The target was the ribosomal protein eL8/eL30/eS12/Gadd45 domain-containing protein from Ligilactobacillus pobuzihii.

Target sequence: MRARKVITGTDTVLKQVRARQVVLVFVANNCAENTRKRFNDKCRSYDISLSQVYSEREISTAIGQKRSVIAVTDKGFGRKMLELLST

Starting nanobody, numbered sequentially along the chain: QVQLVESGGGLVQAGGSLRLSCAVSGRTSSNYAMGWFRQAPGKEREFVATINGSGRGTLYADSVKGRFTISRDTAKNMVFLQMNSLKIEDTALYYCAVGDSSGFPLGFLEGAYPYWGQGTQVTVSS

Predicted structure:
């Protein structure tokens, strides 16, 4: 079983959204407005879930590098993470 | 200061069961995620399971889904890992980890957990 379940970075995540290779995108709630709009538009267009519940600091701490955008690639983890967000 | 103490590790035959416990001290009652990670010799530490603050949300690594169950006792600040149908591949040092203040959907990442135990060894023999 591959351990990697997350990809990071604005351009990388956008590419994978267009390829429908991600299940859930996190965009920092304090990111630049044009970045927020780009991801909202793209995720809606490709029917991919997006969450903005976390700041850049919170995202960066969790992944161990400074990032404002990350995405979950694993369908099972992505679905369960959406459940965790609602509980 | 937050302290985590794992217990319940040991030697068990393949197909057997083991229950790990983790006692958390140094925190008041608060809603936070708890998780288990493991590290086999020569491998990177990997995610096993996490449970959110309410105890209703759980996430499992594919390799343990259906065999392991994470649970918590919020009143006693404890988290548990019930391990059934153990395989030789489950042999590892098992770490308990605790989040900072609330449930965290990124709880499969080590960075989501500022507090860690020293680990308890689980060895599965044929």
């Amino acid at each position: 079983m591959r351990a990697r379940k997350v990809i990071t970075g604005t351009d990388t995540v956008l590419k994978q959204v267009r390829a429908r290779q991600v299940v859930l995108v996190f965009v920092a709630n304090n990111c630049a407005e044009n970045t927020r709009k780009r991801f909202n538009d793209k995720c809606r267009s490709y029917d991919i879930s997006l969450s903005q519940v976390y700041s850049e600091r919170e995202i960066s701490t969790a992944i161990g590098q400074k990032r404002s955008v990350i995405a979950v690639t694993d369908k099972g983890f992505g679905r369960k993470m959406l459940e965790l967000l609602s509980t | 200061q937050v302290q985590l103490v794992e217990s319940g590790g040991g030697l068990v035959q393949a197909g057997g069961s083991l229950r790990l416990s983790c006692a958390v001290s140094g925190r008041t009652s608060s809603n936070y995620a708890m998780g288990w990670f493991r590290q086999a010799p020569g491998k990177e530490r990997e995610f096993v399971a996490t449970i959110n603050g309410s105890g209703r949300g759980t996430l499992y690594a594919d390799s343990v889904k259906g065999r392991f169950t994470i649970s918590r006792d919020t009143a006693k600040n404890m988290v548990f890992l019930q391990m059934n149908s153990l395989k030789i591949e489950d042999t590892a040092l098992y770490y308990c980890a605790v989040g900072d203040s609330s449930g965290f959907p990124l709880g499969f990442l080590e960075g989501a957990y500022p507090y860690w135990g020293q680990g308890t060894q689980v060895t599965v023999s044929s």

All structures and outcomes here were computed predictions, and none was measured in a laboratory.

Trial 1 made the change G111Q in CDR3 of the starting nanobody, which served as the template. G111 had only grazed target T61 and A62. The G111Q variant was predicted to bind far less tightly than the template. It could not be placed reliably on the target, perhaps because a long polar side chain fitted poorly where glycine had lain close to the surface.

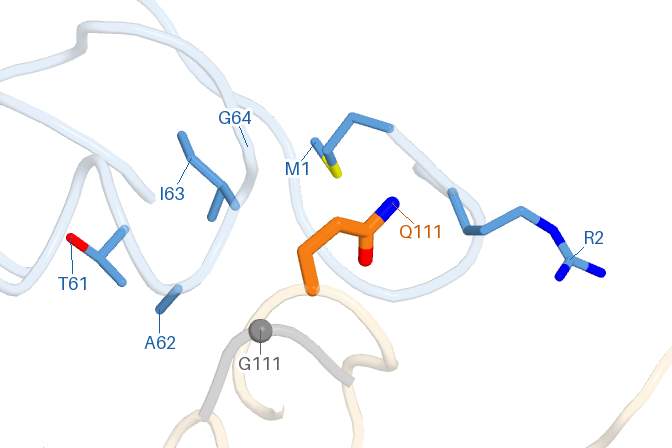
G111Q is shown near target T61, A62, I63 and G64, with the old side chain gray, the new one orange and target residues blue. In every panel, a dashed line is a polar contact in that particular model; some don't hold up in repeat predictions, and the text doesn't count them.

Trial 2 combined G57A/P105R/L106F/G111P. Binder P105 had rested against target Y54, M81 and L85, and L106 against target F26, A62 and I70. G57 had skimmed target L84, as G111 had target T61 and A62. Our model suggested that the combination greatly hindered recognition of the target. No dependable binding arrangement emerged. Placing a charged arginine among largely hydrophobic residues was one plausible cost, though no change was isolated.

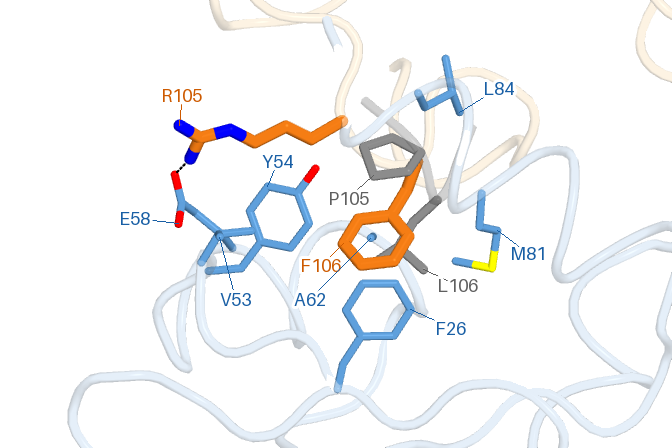
L106F and P105R are shown with target F26, Y54, A62, M81 and L84.

Trial 3 introduced N52S/L59V/L106I/G111D. Binder N52 had no consistent partner, L59 lay against target F77 and K80, L106 met target F26, A62 and I70, and G111 bordered target T61 and A62. Had these changes gone ahead, the template was expected to remain by far the better binder. The variant's position was uncertain. Moving two hydrophobic branches closer to the backbone may have spoiled their fit, and the charge at 111 may also have mattered.

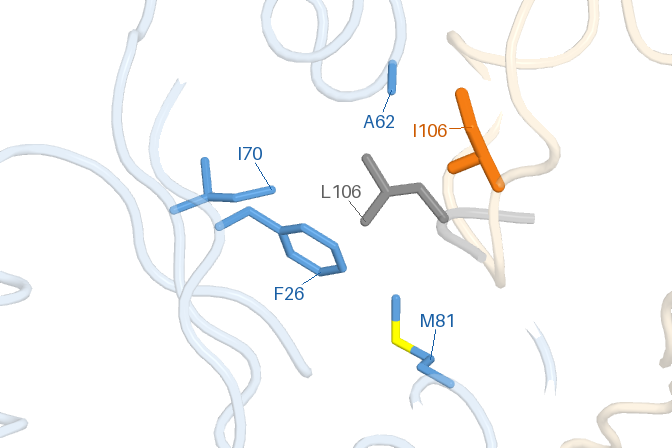
L106I is overlaid on the template's pose beside target F26, A62, I70 and M81.

Trial 4 tested G57V/T58Q/F104L/L109I. Binder L109 had packed against target A62 and I63. The others made only glancing contact: G57 with target L84, T58 with target K80 and L84, and F104 with target Y54. The variant's complex was modelled as less tight than the template's. Without a trustworthy structure, the contacts could not explain the loss.

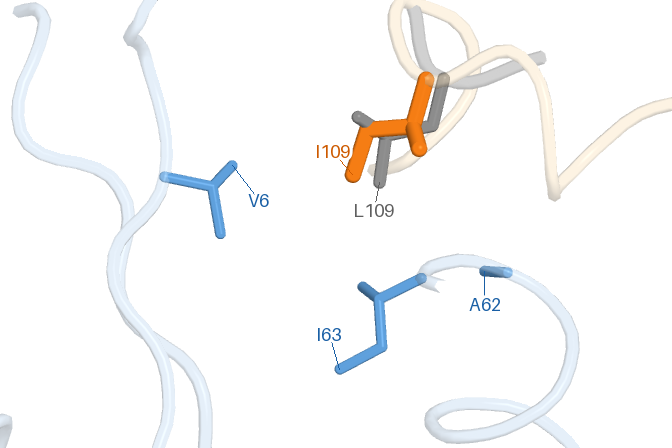
L109I is shown with target V6, A62 and I63.

Trial 5 made the single change L59R in CDR2, where leucine had leaned on target F77 and K80. Our model suggested that L59R severely hindered recognition. The new contacts were unresolved, but arginine probably suited the aromatic ring less well while bringing positive charge near the target's lysine.

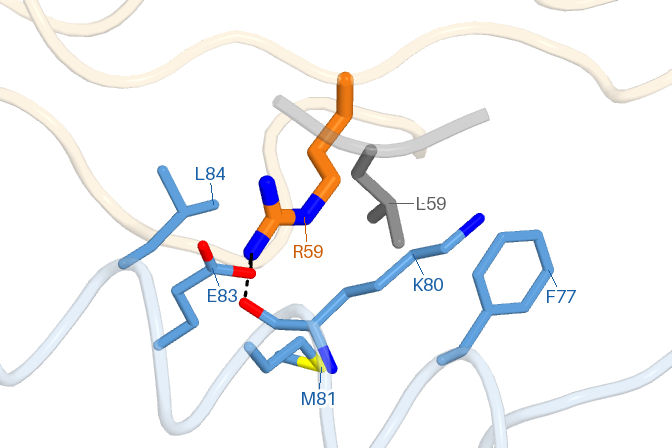
L59R is shown with target F77, K80, M81 and L84.

Trial 6 tried G111V, replacing the glycine that brushed target T61 and A62. If G111V were adopted, the prediction was that the template would be much the better binder. The variant found no convincing placement. Since a compact hydrophobic residue fared as badly as glutamine, shape or backbone preference seemed a likelier issue than polarity alone.

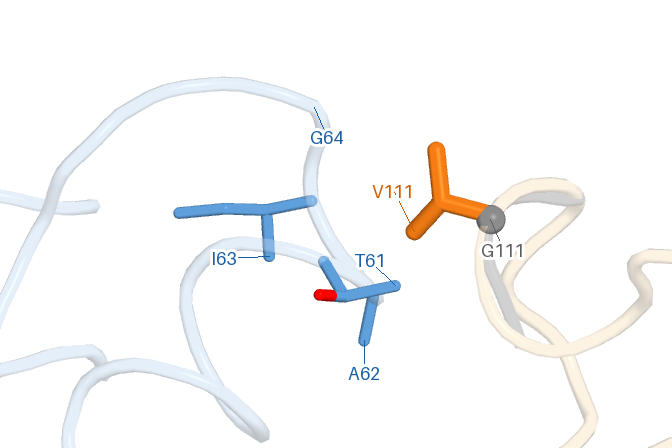
G111V is overlaid on the template's pose beside target T61, A62, I63 and G64.

Trial 7 combined G103Q/F104W/F108Y/G111M in CDR3. Binder F108 had nestled against target V6, F77 and M81, while G103 and F104 grazed target Y54 and G111 grazed target T61 and A62. The resulting complex was computed to be far weaker than the template's, and its geometry was unclear. Tyrosine's hydroxyl may have been costly in a nonpolar patch, although any of the enlarged side chains could have contributed.

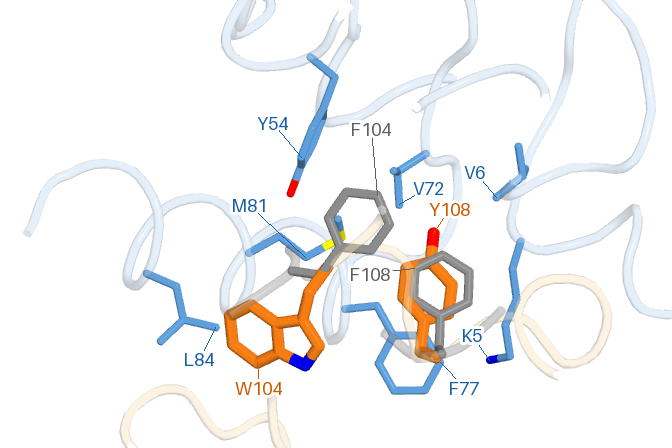
F108Y and F104W are shown with target V6, Y54, F77, M81 and L84.

Trial 8 introduced N52D/L59I/L106Y/G111L. Binder N52 had lacked a steady contact, and G111 lay lightly against target T61 and A62. L59 had met target F77 and K80, and L106 target F26, A62 and I70. Our model suggested that this set sharply impaired recognition. No reliable complex was obtained. Tyrosine might have crowded the site that held L106, but the accompanying changes left the cause open.

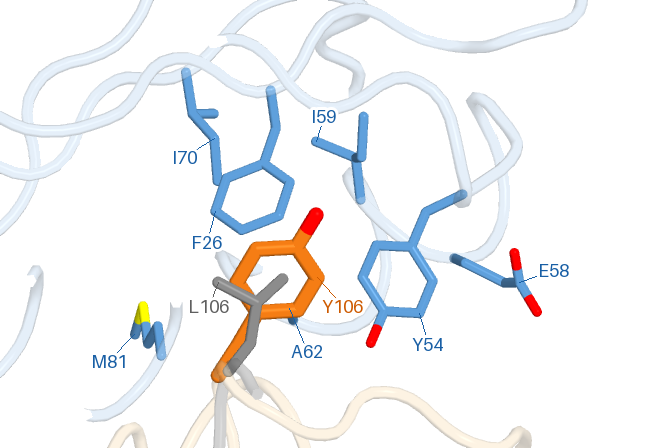
L106Y is shown with target F26, Y54, A62, I70 and M81.

Trial 9 tested A112V, at a CDR3 position that just reached target A62. Had A112V gone ahead, the template would have been roughly matched as a binder, according to the prediction. Valine packed against target A62, but this small hydrophobic contact apparently added little, and the change was not kept.

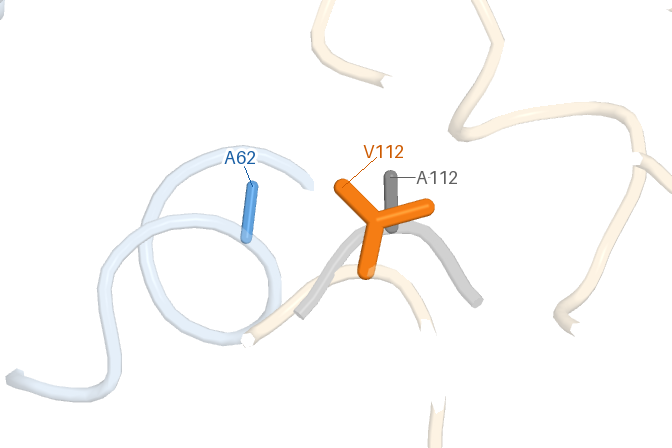
A112V is shown beside target A62.

Trial 10 made the pair G103L/G111P. Both glycines had made only faint contact, G103 with target Y54 and G111 with target T61 and A62. The variant was predicted to bind far more tightly than the template, and replaced it.

L103 packed against target E58 and T61 on a helix, and its backbone hydrogen-bonded to target Y54. P111 settled against target A62, I63 and G64 at the helix's end, while binder P105 traded target Y54 for L84. Leucine probably covered unused surface, and proline's ring may have both fitted the surface and stiffened the loop. Neither could be credited alone, and G111P had also been in the unfavorable set of trial 2, a reminder that a losing combination does not condemn each member.

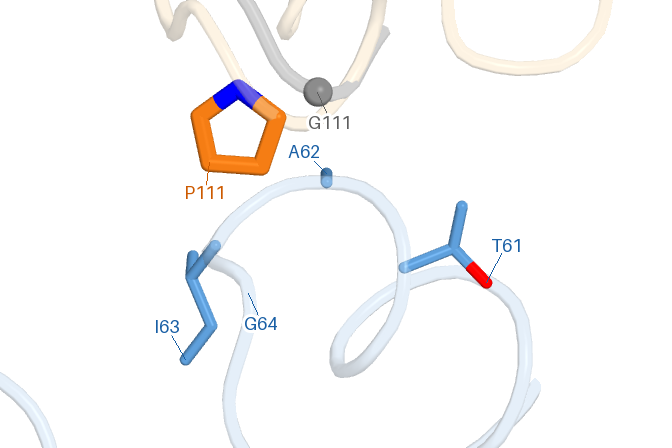
G111P is shown with target T61, A62, I63 and G64.

Trial 11 made P105L on the template carrying G103L/G111P. The proline had contacted target M81, L84 and L85. Our model suggested that P105L enhanced recognition, and it was carried forward.

L105 kept those partners, reached target F26 and Y54, and formed a backbone hydrogen bond to Y54. The backbone of binder S102 also bonded to that tyrosine, while those of L103 and F104 let go. Binder L103 gained packing with target Y54 and A112 with target A62, whereas L106 lost target M81. Leucine probably helped by reaching farther across the hydrophobic patch and by supplying the backbone NH that proline lacks.

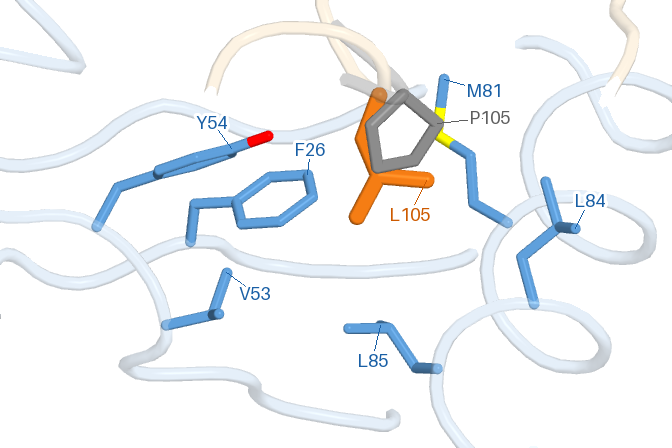
P105L is shown with target F26, Y54, M81, L84 and L85.

Trial 12 tried L103R/P111I. Binder L103 had lain across target Y54, E58 and T61, and P111 against target A62, I63 and G64. If this pair were adopted, the template was expected to be the far better binder. The variant could not be positioned with confidence. Losing proline's constraint or leucine's packing may have been responsible, and the nearby negative charge of target E58 was evidently not enough to make the pair favorable.

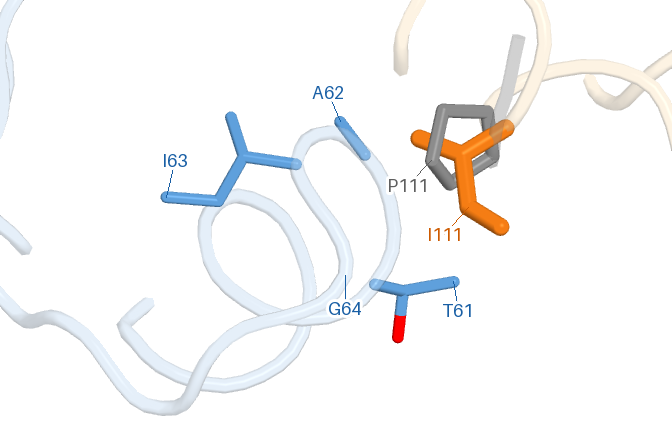
P111I is shown with target T61, A62, I63 and G64.

Trial 13 combined D100E/S102R/F108L/E110D. Binder D100 and E110 had no lasting target contacts, the S102 backbone bonded to target Y54, and F108 touched target K5, V6, F77 and M81. The variant's complex was predicted to be tighter than the template's, so all four changes were kept.

E100 formed a salt bridge with target R57. R102 retained the backbone bond to target Y54, hydrogen-bonded to the backbone of target V53, and both packed against and formed a salt bridge with target E58. The smaller L108 held only target K5 and F77, and D110 remained unengaged. Binder A112 gained a backbone-to-backbone hydrogen bond with target A62, while L105 lost target M81. The longer charged side chains plausibly helped by reaching opposite charges on the helix, though their share was not isolated.

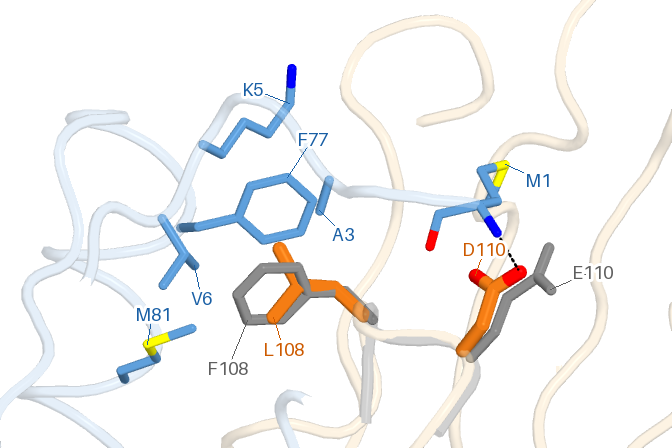
F108L and E110D are shown with target K5, V6, F77 and M81.

Trial 14 introduced E100K/R102K/F104E/A112M. Binder E100 had paired with target R57, and R102 had engaged target V53, Y54 and E58. F104 rested on target L84, and A112 packed and hydrogen-bonded with target A62. Our model suggested that these changes greatly hindered recognition. No credible placement remained. Lysine at 100 could have repelled target R57, and glutamate at 104 seemed a poor partner for a leucine, but neither was tested alone.

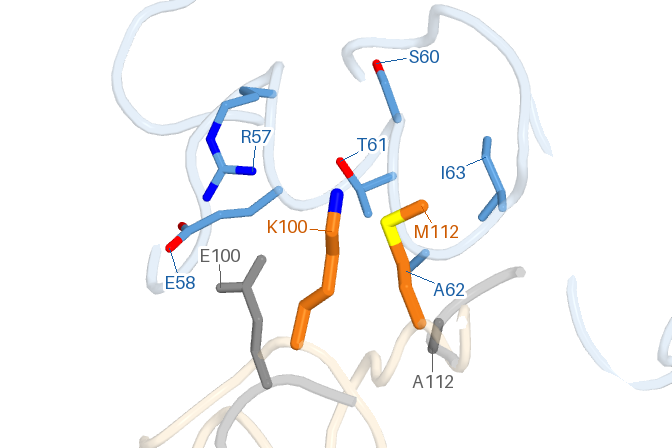
A112M and E100K are overlaid on the template's pose near target R57, E58, T61 and A62.

Trial 15 tested G57S/R102G/L103F/L108F. Binder G57 had skimmed target L84, and R102 had held target V53, Y54 and E58. L103 covered target Y54, E58 and T61, and L108 met target K5 and F77. Had the set gone ahead, the template was predicted to remain much the better binder.

G102 kept only the backbone bond to target Y54, F103 no longer packed against that tyrosine, and A112 lost its hydrogen bond to target A62. S57 still made scant contact, while F108 regained target V6 and M81. The lost interactions, perhaps especially those of arginine, seemed to outweigh the restored packing.

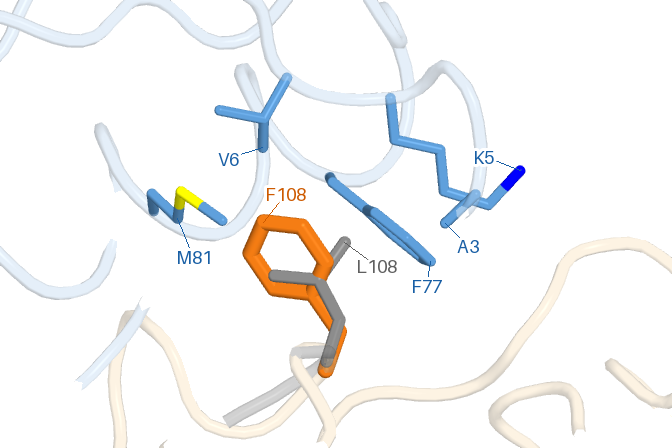
L108F is shown with target K5, V6, F77 and M81.

Trial 16 made F104L alone, where the phenylalanine had rested on target L84. The F104L complex was modelled as far less tight than the template's. L104 merely brushed target Y54 and L84, although binder L105 picked up target F26 and M81. The aromatic ring may have provided reach or supported the loop, but the contacts did not fully explain so large a loss.

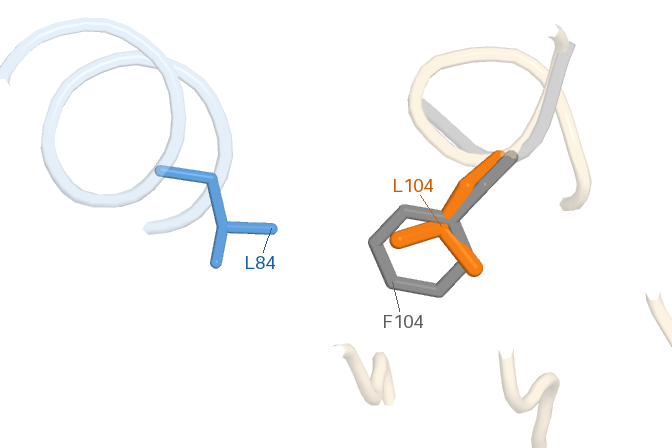
F104L is shown beside target L84.

Trial 17 tried L106W, replacing a leucine seated among target F26, Y54, A62 and I70. Our model suggested that L106W strongly hindered recognition. Tryptophan kept those partners and added target V72 and M81. Binder L105 also reached target M81, and binder D62 no longer sat near the like charge of target D74. However, R102 lost its packing with target E58, and L105 its backbone bond to target Y54. The bulky ring probably gained its contacts by displacing the neighboring loop.

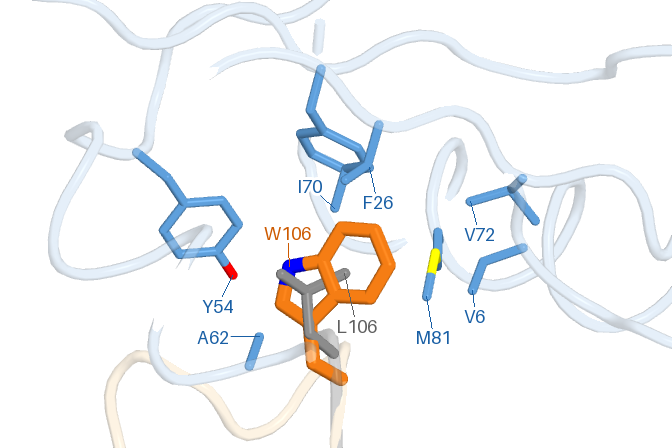
L106W is shown with target F26, Y54, A62, I70, V72 and M81.

The best design overall came from trial 13. It carried D100E/S102R/G103L/P105L/F108L/E110D/G111P and was predicted to bind far better than the starting nanobody, with a confidently modelled interface.

Final sequence: QVQLVESGGGLVQAGGSLRLSCAVSGRTSSNYAMGWFRQAPGKEREFVATINGSGRGTLYADSVKGRFTISRDTAKNMVFLQMNSLKIEDTALYYCAVGESRLFLLGLLDPAYPYWGQGTQVTVSS

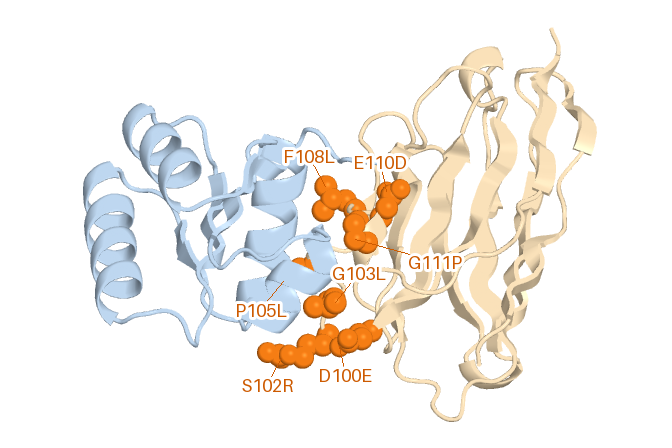
The whole final complex is shown with the target pale blue, the binder pale orange and side chains that differ from the start as orange spheres.

For this target, the predictions favored an interface carried by CDR3, with closely fitting hydrophobic side chains at its center. Binder L105 lay against target Y54, L84 and L85, L106 against target F26, Y54, A62 and I70, and L109 against target V6, A62 and I63. They also favored an aromatic F104 beside target L84. Binder L108 and framework F47 covered target F77, and L59 of CDR2 met target K80 and L84.

Along the target helix running through R57 to I63, the favored design paired an acidic E100 with target R57 and a basic R102 with target E58, laid L103 over target E58 and T61, and set P111 at the helix's end. Backbone hydrogen bonds to target Y54 and A62 accompanied these contacts. Those four residues arrived in groups, so their individual worth remained uncertain.

The predictions argued against arginine at binder position 59, glutamine or valine at 111, leucine at 104 and tryptophan at 106, and against combinations that gave up the salt bridges. Extra packing was not favored when it came with the loss of the loop's hydrogen bonds to the target.